The target is a cation efflux family protein from Bacteroidales, possibly a single domain of it: MVSFFIVKVAIQLFVPSMEELLEKSLPADEERFIVETILQQPGVSDPHNLRTRHIGNYSAIEVHFRMDGSTSLNEAHRATREIEDRLRQKFGNRTFITTHVEPLKPANVPHNNAE

The starting antibody Fv has these heavy (HC) and light (LC) chain sequences: VH: EVQLVESGGGLVQPGGSLRLSCAASGFTLSDHIIHWVRQAPGKGLEWVASILSKYDVTSYADSVKGRFTISADTSKNTAYLQMNSLRAEDTAVYYCARFLRGYYSEDPDDYKSYWGQGTLVTVSS VL: DIQMTQSPSSLSASVGDRVTITCRASQSVGYALAWYQQKPGSAPSLLIYSASNLASGVPSRFSGSRSGTDFTLTISSLQPEDFATYYCQQSVTSLTVTFGQGTKVEIK

Predicted starting complex, target first:
């Protein structure tokens, strides 16, 4: 009967840990906050490929967004830092944040497939 | 083809309520920011509210905060503007619009702005 | 809040005239500036996006330019169909926009 108790306690500890490892995403209201934060940043558009998950007691956020292709590296870095700072204010300073800044694609330029 | 069609305008007394609809066709509404813009008779354009319904992200002009609520039903591809506590200064033609997304896109529709025909809201005794 | 101050509020011109309309932003909007044309009884239609790019189907007599926070719409040779009201719009953040007060272009 001791073995049943040990197995029960192990299952009770293991199941929540497995849910964390299976990368359950953040609630919808928290994902809304992330998107809202990005869309409030001047010069930033088109948040996409948002991926969120719990890692233990911390949140992990991965997101792509776009800036005009003429944006300087310093300006893009500042915008990214400001977004990250606001996200860390909401989710905690140890939040893992990965942002991918993409240029807006160049305007369609005619090329040889029109021939 | 992309179309936006407003409906639900009419005559309402001050303090009353009205719900406007913006039916979208030719695109998935939840992938775009949808705006409401109004124009009082003989006046300029005034932005009212916007929604990105995929994430339920909304924004409002100060003149309507607390009185108006923008929402969407993605299964009907339709946005809504719930207008409460209406005042005479809310009298206007109300447009819904999808503004151009960005100039670097392979989709030519991202270089266009689409507006509905407008629906008239009259607030008077 | 970003304010867009548009001038003049109205102007009278003849067919063939060169018309210039200006719009000033209260703070930097970069190139996130559009121009719209509106005729009575119709919704606005896009003329210029990103400060200087012609929208699809817009005649080449329309042009836009930027100098810092000052933006200009120019009609090089006014046509009868150009008598309308013109608005600038800033969209530096995607969720909010601000329009200028409008410029009515009338027949002299």
């Amino acid at each position: 009967m001791v073995s049943f108790f040990i197995v029960k306690v192990a299952i009770q500890l293991f199941v929540p840990s497995m849910e964390e490892l299976l990368e359950k995403s953040l609630p919808a209201d928290e994902e809304r906050f992330i998107v809202e934060t990005i869309l409030q940043q001047p010069g930033v558009s088109d948040p996409h490929n948002l991926r969120t998950r719990h890692i233990g007691n911390y949140s992990a956020i991965e997101v792509h967004f776009r800036m005009d292709g003429s944006t300087s590296l310093n300006e893009a870095h500042r915008a990214t830092r400001e977004i990250e700072d606001r996200l860390r204010q909401k989710f905690g300073n140890r939040t893992f944040i990965t942002t991918h800044v993409e240029p807006l694609k160049p305007a369609n330029v005619p090329h040889n497939n029109a021939e | 083809e992309v179309q936006l069609v407003e409906s639900g305008g009419g005559l309402v007394q001050p303090g009353g309520s009205l719900r406007l609809s913006c039916a979208a066709s030719g695109f998935t509404l939840s992938d775009h920011i949808i705006h409401w813009v109004r124009q009082a008779p003989g006046k300029g354009l005034e932005w009212v509210a916007s929604i990105l319904s995929k994430y339920d992200v909304t924004s409002y002009a100060d003149s309507v905060k607390g009185r108006f609520t923008i929402s969407a039903d993605t299964s009907k591809n339709t946005a809504y503007l719930q207008m409460n506590s209406l005042r005479a200064e809310d009298t206007a033609v109300y447009y819904c619009a999808r503004f151009l997304r960005g100039y670097y896109s392979e989709d030519p529709d991202d270089y266009k702005s689409y507006w509905g025909q407008g629906t008239l809201v009259t607030v008077s005794s | 809040d970003i304010q867009m101050t548009q001038s003049p509020s109205s102007l009278s011109a003849s067919v063939g005239d060169r018309v210039t309309i200006t719009c000033r932003a209260s703070q930097s909007v970069g190139y996130a500036l559009a121009w719209y044309q509106q005729k009575p009884g119709s919704a606005p239609s896009l003329l210029i996006y990103s400060a200087s790019n012609l929208a699809s189907g817009v005649p080449s007599r329309f042009s836009g330019s930027r100098s810092g926070t000052d933006f200009t719409l120019t009609i090089s040779s006014l046509q009868p169909e150009d008598f309308a009201t013109y608005y600038c719009q800033q969209s530096v953040t995607s969720l909010t926009v601000t329009f200028g007060q409008g410029t009515k272009v009338e027949i002299k």

Numbering is sequential along each chain, and residues without an HC or LC label are the target's. At the outset, HC Tyr55, HC Asp56, HC Val57 and LC Leu95 meet a helix bearing Arg32, Val35, Glu36 and Leu39. LC Val92 and LC Thr93 engage the adjoining loop at Pro42 and Gly43, while HC Tyr104 reaches Lys105. All structures and binding outcomes here are predictions, with no affinity measurements behind them.

## Variant 1: HC Y104K, LC S94D

HC Tyr104 packs against Lys105, and LC Ser94 grazes Leu39, Val44 and Ser45. With both substituted, the variant comes out far behind the start in the prediction. No reliable pose emerges. Charge may be unwelcome beside Lys105 or the nonpolar Leu39 and Val44, but the two effects cannot be separated.

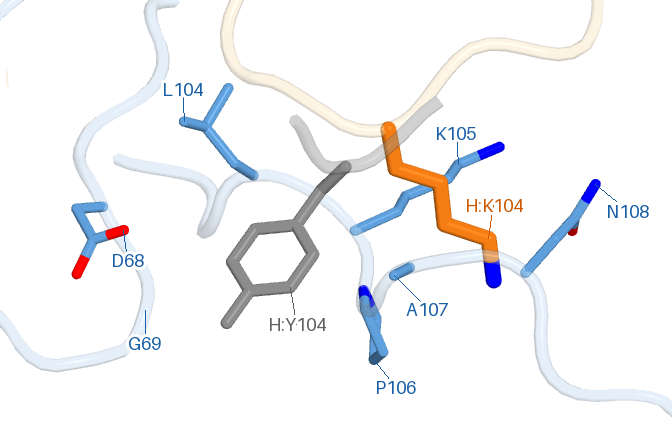
HC Y104K near Leu104, Lys105 and Pro106, overlaid on the earlier pose, with the old side chain gray, the new orange and target residues blue. Dashes in these pictures mark polar contacts in a single prediction; a bond that most other predictions lack is treated as absent in the text.

## Variant 2: LC A32Y, LC V92L

LC Ala32 has no lasting contact, while LC Val92 forms a backbone hydrogen bond with Gly43. The pair comes out ahead in the prediction and becomes the current lead. LC Tyr32 hydrogen-bonds to the backbones of Gly43 and Asp68, packing against both and Leu104. LC Leu92 keeps the backbone bond and rests on Pro42 as LC Thr93 loses that contact. Either larger side chain may help by filling vacant space.

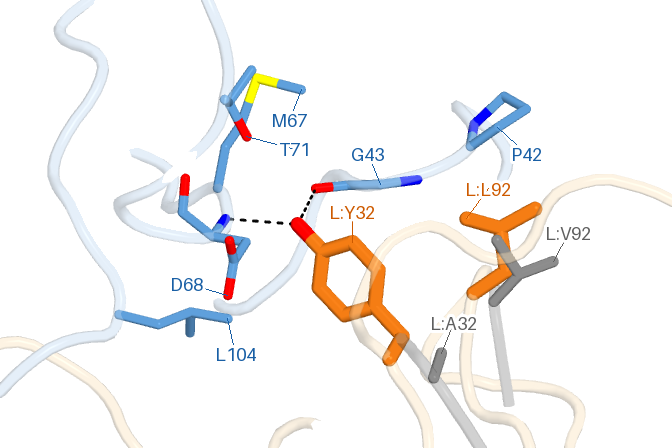
LC A32Y and LC V92L with Pro42, Gly43, Asp68 and Leu104.

## Variant 3: LC S94W

LC Ser94 still only brushes Leu39, Val44 and Ser45. Tryptophan here falls far behind the current lead in the prediction, with no dependable pose. Since aspartate also accompanied a large loss, this spot probably needs a small, uncharged residue.

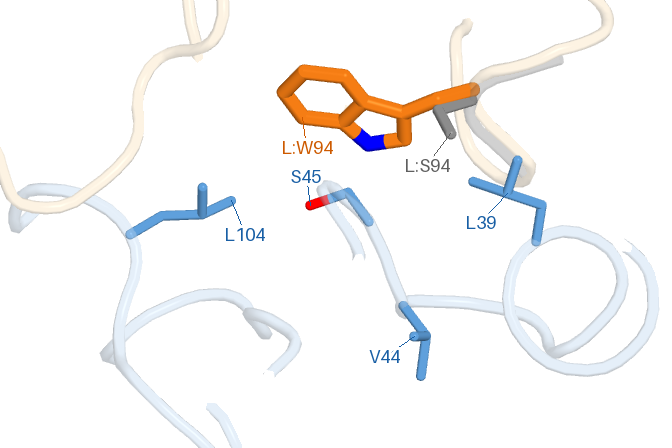
LC S94W near Leu39, Val44 and Ser45.

## Variant 4: HC S53A

HC Ser53 makes no consistent target contact. The prediction puts alanine ahead, and it is carried forward. It makes no steady contact either, so the interface offers no explanation.

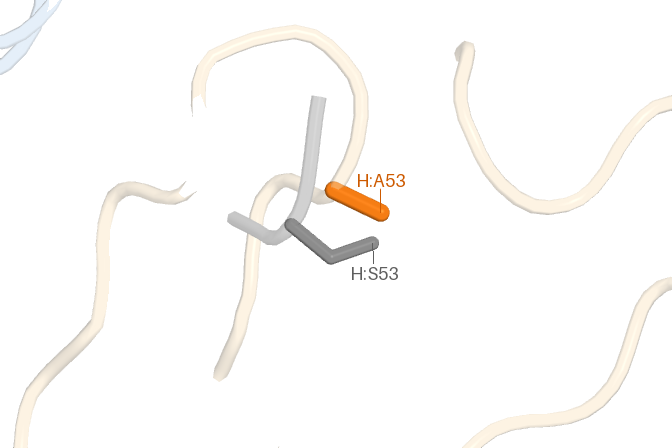
HC S53A, with no target residue close enough to show.

## Variant 5: HC Y103S, HC P108D

HC Tyr103 skims Pro103, Leu104 and Lys105, while HC Pro108 has no regular partner. This variant comes out ahead in the prediction, and both substitutions stay. HC Ser103 merely grazes Asp46, and HC Asp108 finds no lasting contact. Any benefit may be indirect, perhaps through the shape of CDR-H3.

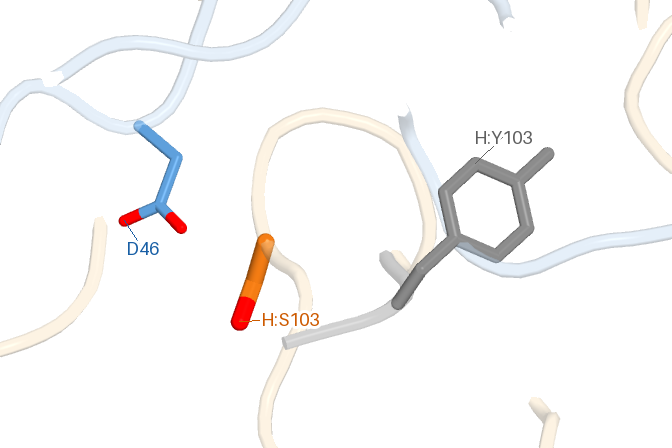
HC Y103S near Asp46, with the old binder overlaid on the new pose.

## Variant 6: HC V57W, HC Y111Q

HC Val57 sits against Val35 and Glu36, and HC Tyr111 against Lys105. In the prediction, the variant lands behind the current lead. Both new residues retain those partners, and contacts appear elsewhere, including a salt bridge from HC Arg101 to Asp46. However, HC Trp57 extends to Leu39, which LC Leu95 loses. Crowding at the helix or the loss of the tyrosine ring could be responsible.

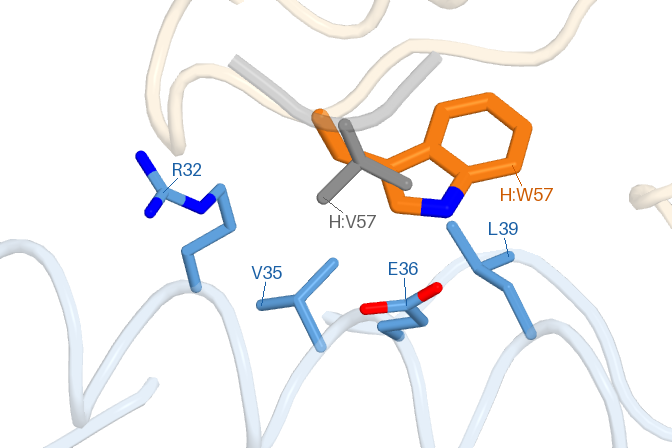
HC V57W with Val35, Glu36 and Leu39.

## Variant 7: HC Y55M, HC Y104D

HC Tyr55 lies across Val35 and Leu50, and HC Tyr104 leans on Lys105. Substituting both leaves the variant far behind in the prediction. HC Met55 keeps Val35 but trades Leu50 for Glu31. HC Asp104 forms a salt bridge with Arg66 and a backbone hydrogen bond with Asn113, yet approaches the like-charged Glu102. Lost aromatic packing and repulsion may outweigh the new bonds.

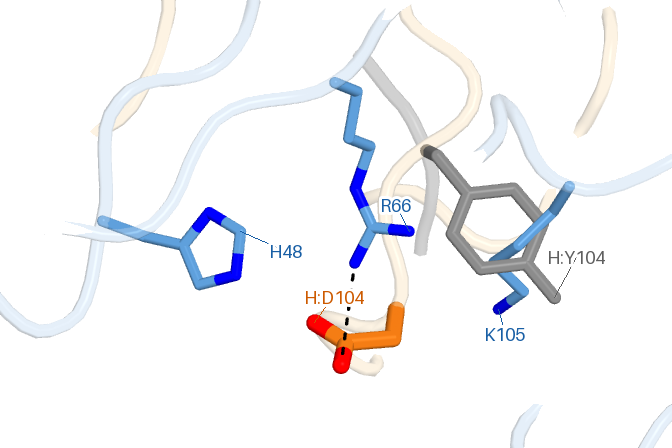
HC Y104D near His48, Arg66 and Lys105, with the old binder overlaid on the new pose.

## Variant 8: LC S56Y

LC Ser56 has no stable hold on the target. Tyrosine comes out level in the prediction and is not retained. Its ring meets Pro110, near the end of the target chain, where packing may be worth little.

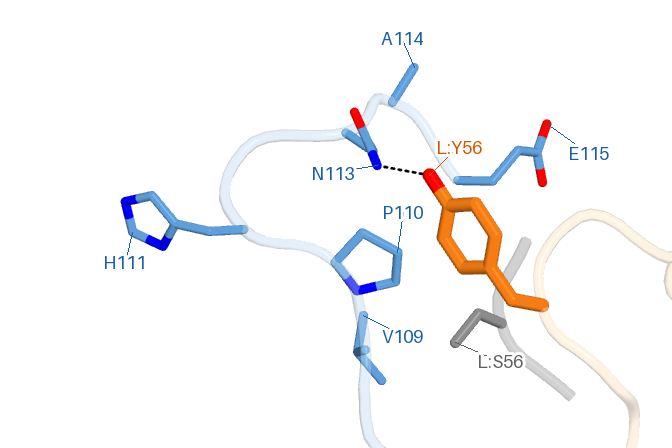
LC S56Y with Val109, Pro110 and His111.

## Variant 9: HC Y104R

Here HC Tyr104, which packs against Lys105, is substituted alone. Arginine finishes about even in the prediction, so tyrosine stays. HC Arg104 forms a salt bridge with Asp46 and packs against His48, but sits near the positive Arg66. Attraction and repulsion plausibly cancel on this mixed-charge surface.

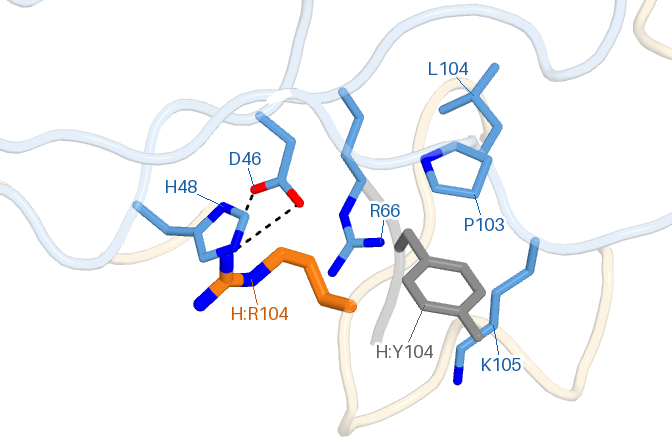
HC Y104R with Asp46, His48 and Arg66.

## Variant 10: HC R101I, LC T93W

HC Arg101 hydrogen-bonds to Ser45, while LC Thr93 lightly touches the stretch from Leu39 to Pro42. The prediction places the pair level with the current lead, which stands. HC Ile101 packs against Leu104, and LC Trp93 covers Gln40 and Pro42, hydrogen-bonding to the Gln40 backbone. Further contacts form with Ser70, Pro106 and Asn108, so the contacts alone do not explain the tie.

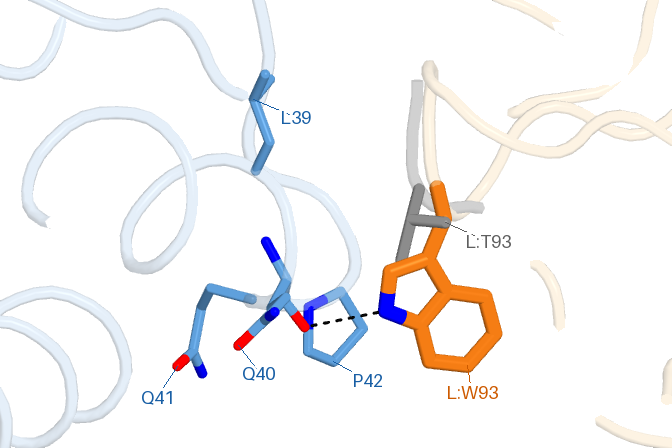
LC T93W with Gln40, Gln41 and Pro42.

## Variant 11: HC V57H, HC G102T

HC Val57 rests on Val35 and Glu36, and HC Gly102 just reaches Asp46. This combination drops far behind in the prediction and yields no trustworthy pose. Histidine, like tryptophan, may fit the helix poorly, or threonine may disturb a backbone shape that needs glycine.

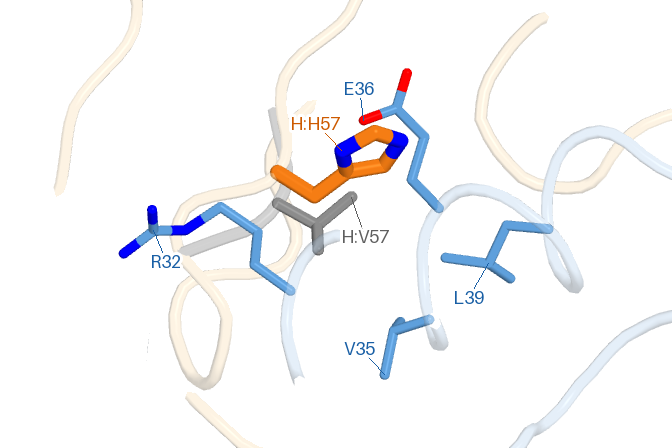
HC V57H near Val35, Glu36 and Leu39.

## Variant 12: HC R101I

HC Arg101, with its hydrogen bond to Ser45, is now substituted alone. Isoleucine comes out ahead in the prediction and joins the current lead. It packs against Leu104, while HC Tyr111 gains Asn108 and LC Tyr49 hydrogen-bonds to the backbones of Pro106 and Asn108. Nonpolar contact probably helps seat this loop. Comparison with variant 10 suggests that LC T93W cancels the benefit.

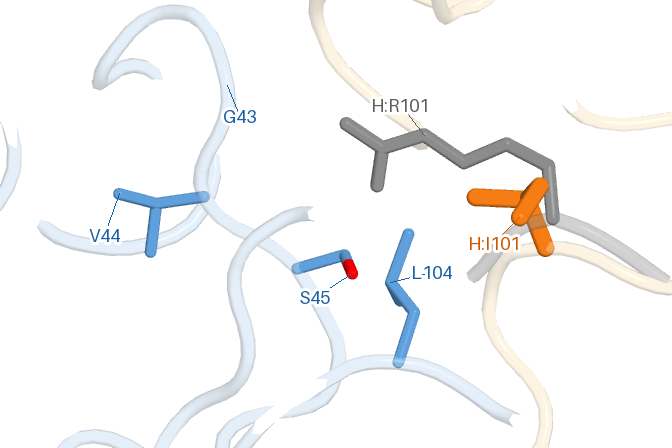
HC R101I with Val44, Ser45 and Leu104.

## Variant 13: LC A55L, LC T93F

LC Ala55 makes a backbone hydrogen bond with Asn108, and LC Thr93 skirts Leu39 through Pro42. The variant comes out behind in the prediction. LC Phe93 packs along Gln40 to Pro42, but LC Leu55 loses steady contact. LC Tyr49, LC Asn53 and LC Leu54 also release Pro106, Ala107 and Asn108, respectively. Leucine may dislodge this loop, though an aromatic at LC 93 could again share responsibility.

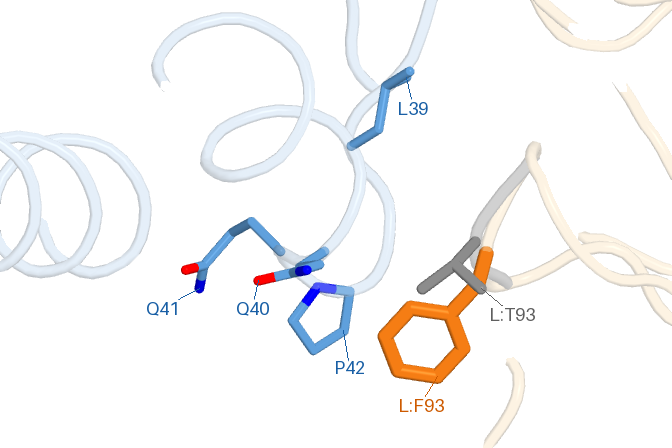
LC T93F with Gln40, Gln41 and Pro42.

## Variant 14: HC D108Q, LC L54F

HC Asp108 now grazes Lys105, and LC Leu54 has a backbone hydrogen bond with Asn108. The substitutions come out neither ahead nor behind in the prediction and are not kept. HC Gln108 packs against Lys105 and makes a backbone hydrogen bond with it. LC Phe54 preserves the Asn108 bond and adds Pro110, which again appears to offer little.

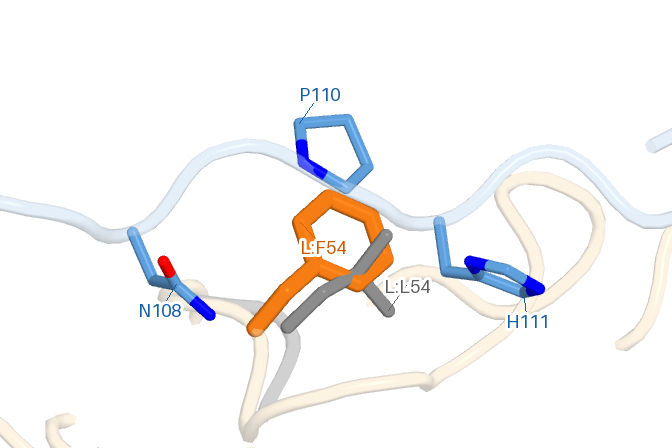
LC L54F with Asn108, Pro110 and His111.

## What the target asks of a binder

The best design overall is variant 12, which carries HC S53A, R101I, Y103S and P108D with LC A32Y and V92L. In the prediction it comes out far ahead of the start, with a confidently modelled interface.

Its sequences are: VH: EVQLVESGGGLVQPGGSLRLSCAASGFTLSDHIIHWVRQAPGKGLEWVASILAKYDVTSYADSVKGRFTISADTSKNTAYLQMNSLRAEDTAVYYCARFLIGSYSEDDDDYKSYWGQGTLVTVSS VL: DIQMTQSPSSLSASVGDRVTITCRASQSVGYYLAWYQQKPGSAPSLLIYSASNLASGVPSRFSGSRSGTDFTLTISSLQPEDFATYYCQQSLTSLTVTFGQGTKVEIK

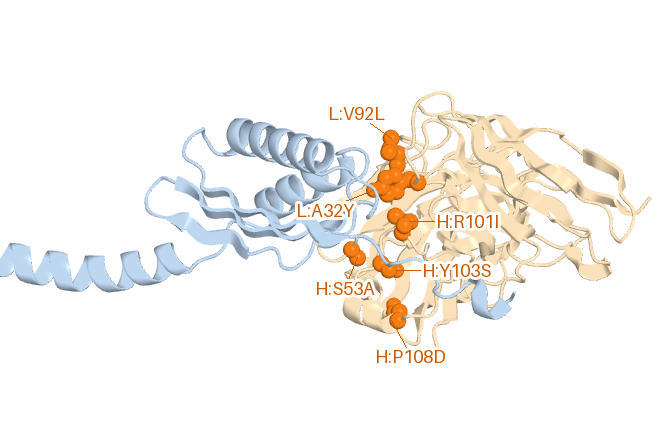
The final complex, with the target pale blue, the binder pale orange and side chains that differ from the start as orange spheres.

The predictions favor nonpolar packing joined to hydrogen bonds with the target's backbone. At the helix, that means an aromatic HC Tyr55 on Val35 and Leu50, a compact HC Val57 on Val35 and Glu36, and LC Leu95 on Leu39. Centrally, LC Tyr32 bridges Gly43 and Asp68, while aliphatic LC Leu92 and HC Ile101 cover Pro42 and Leu104. HC Tyr104 ends up against Asp46 and His48, where arginine is also tolerated. The loop from Lys105 to Asn108 is held by HC Leu100, HC Tyr111, LC Tyr49 and LC residues 53 to 55.

The clearest thing to avoid is bulk at LC 94. Paired substitutions also caution against charge there, rings at HC 57 or LC 93, aspartate or lysine at HC 104, and enlarging HC Gly102 or LC Ala55. Reaching for Pro110 brings no predicted gain.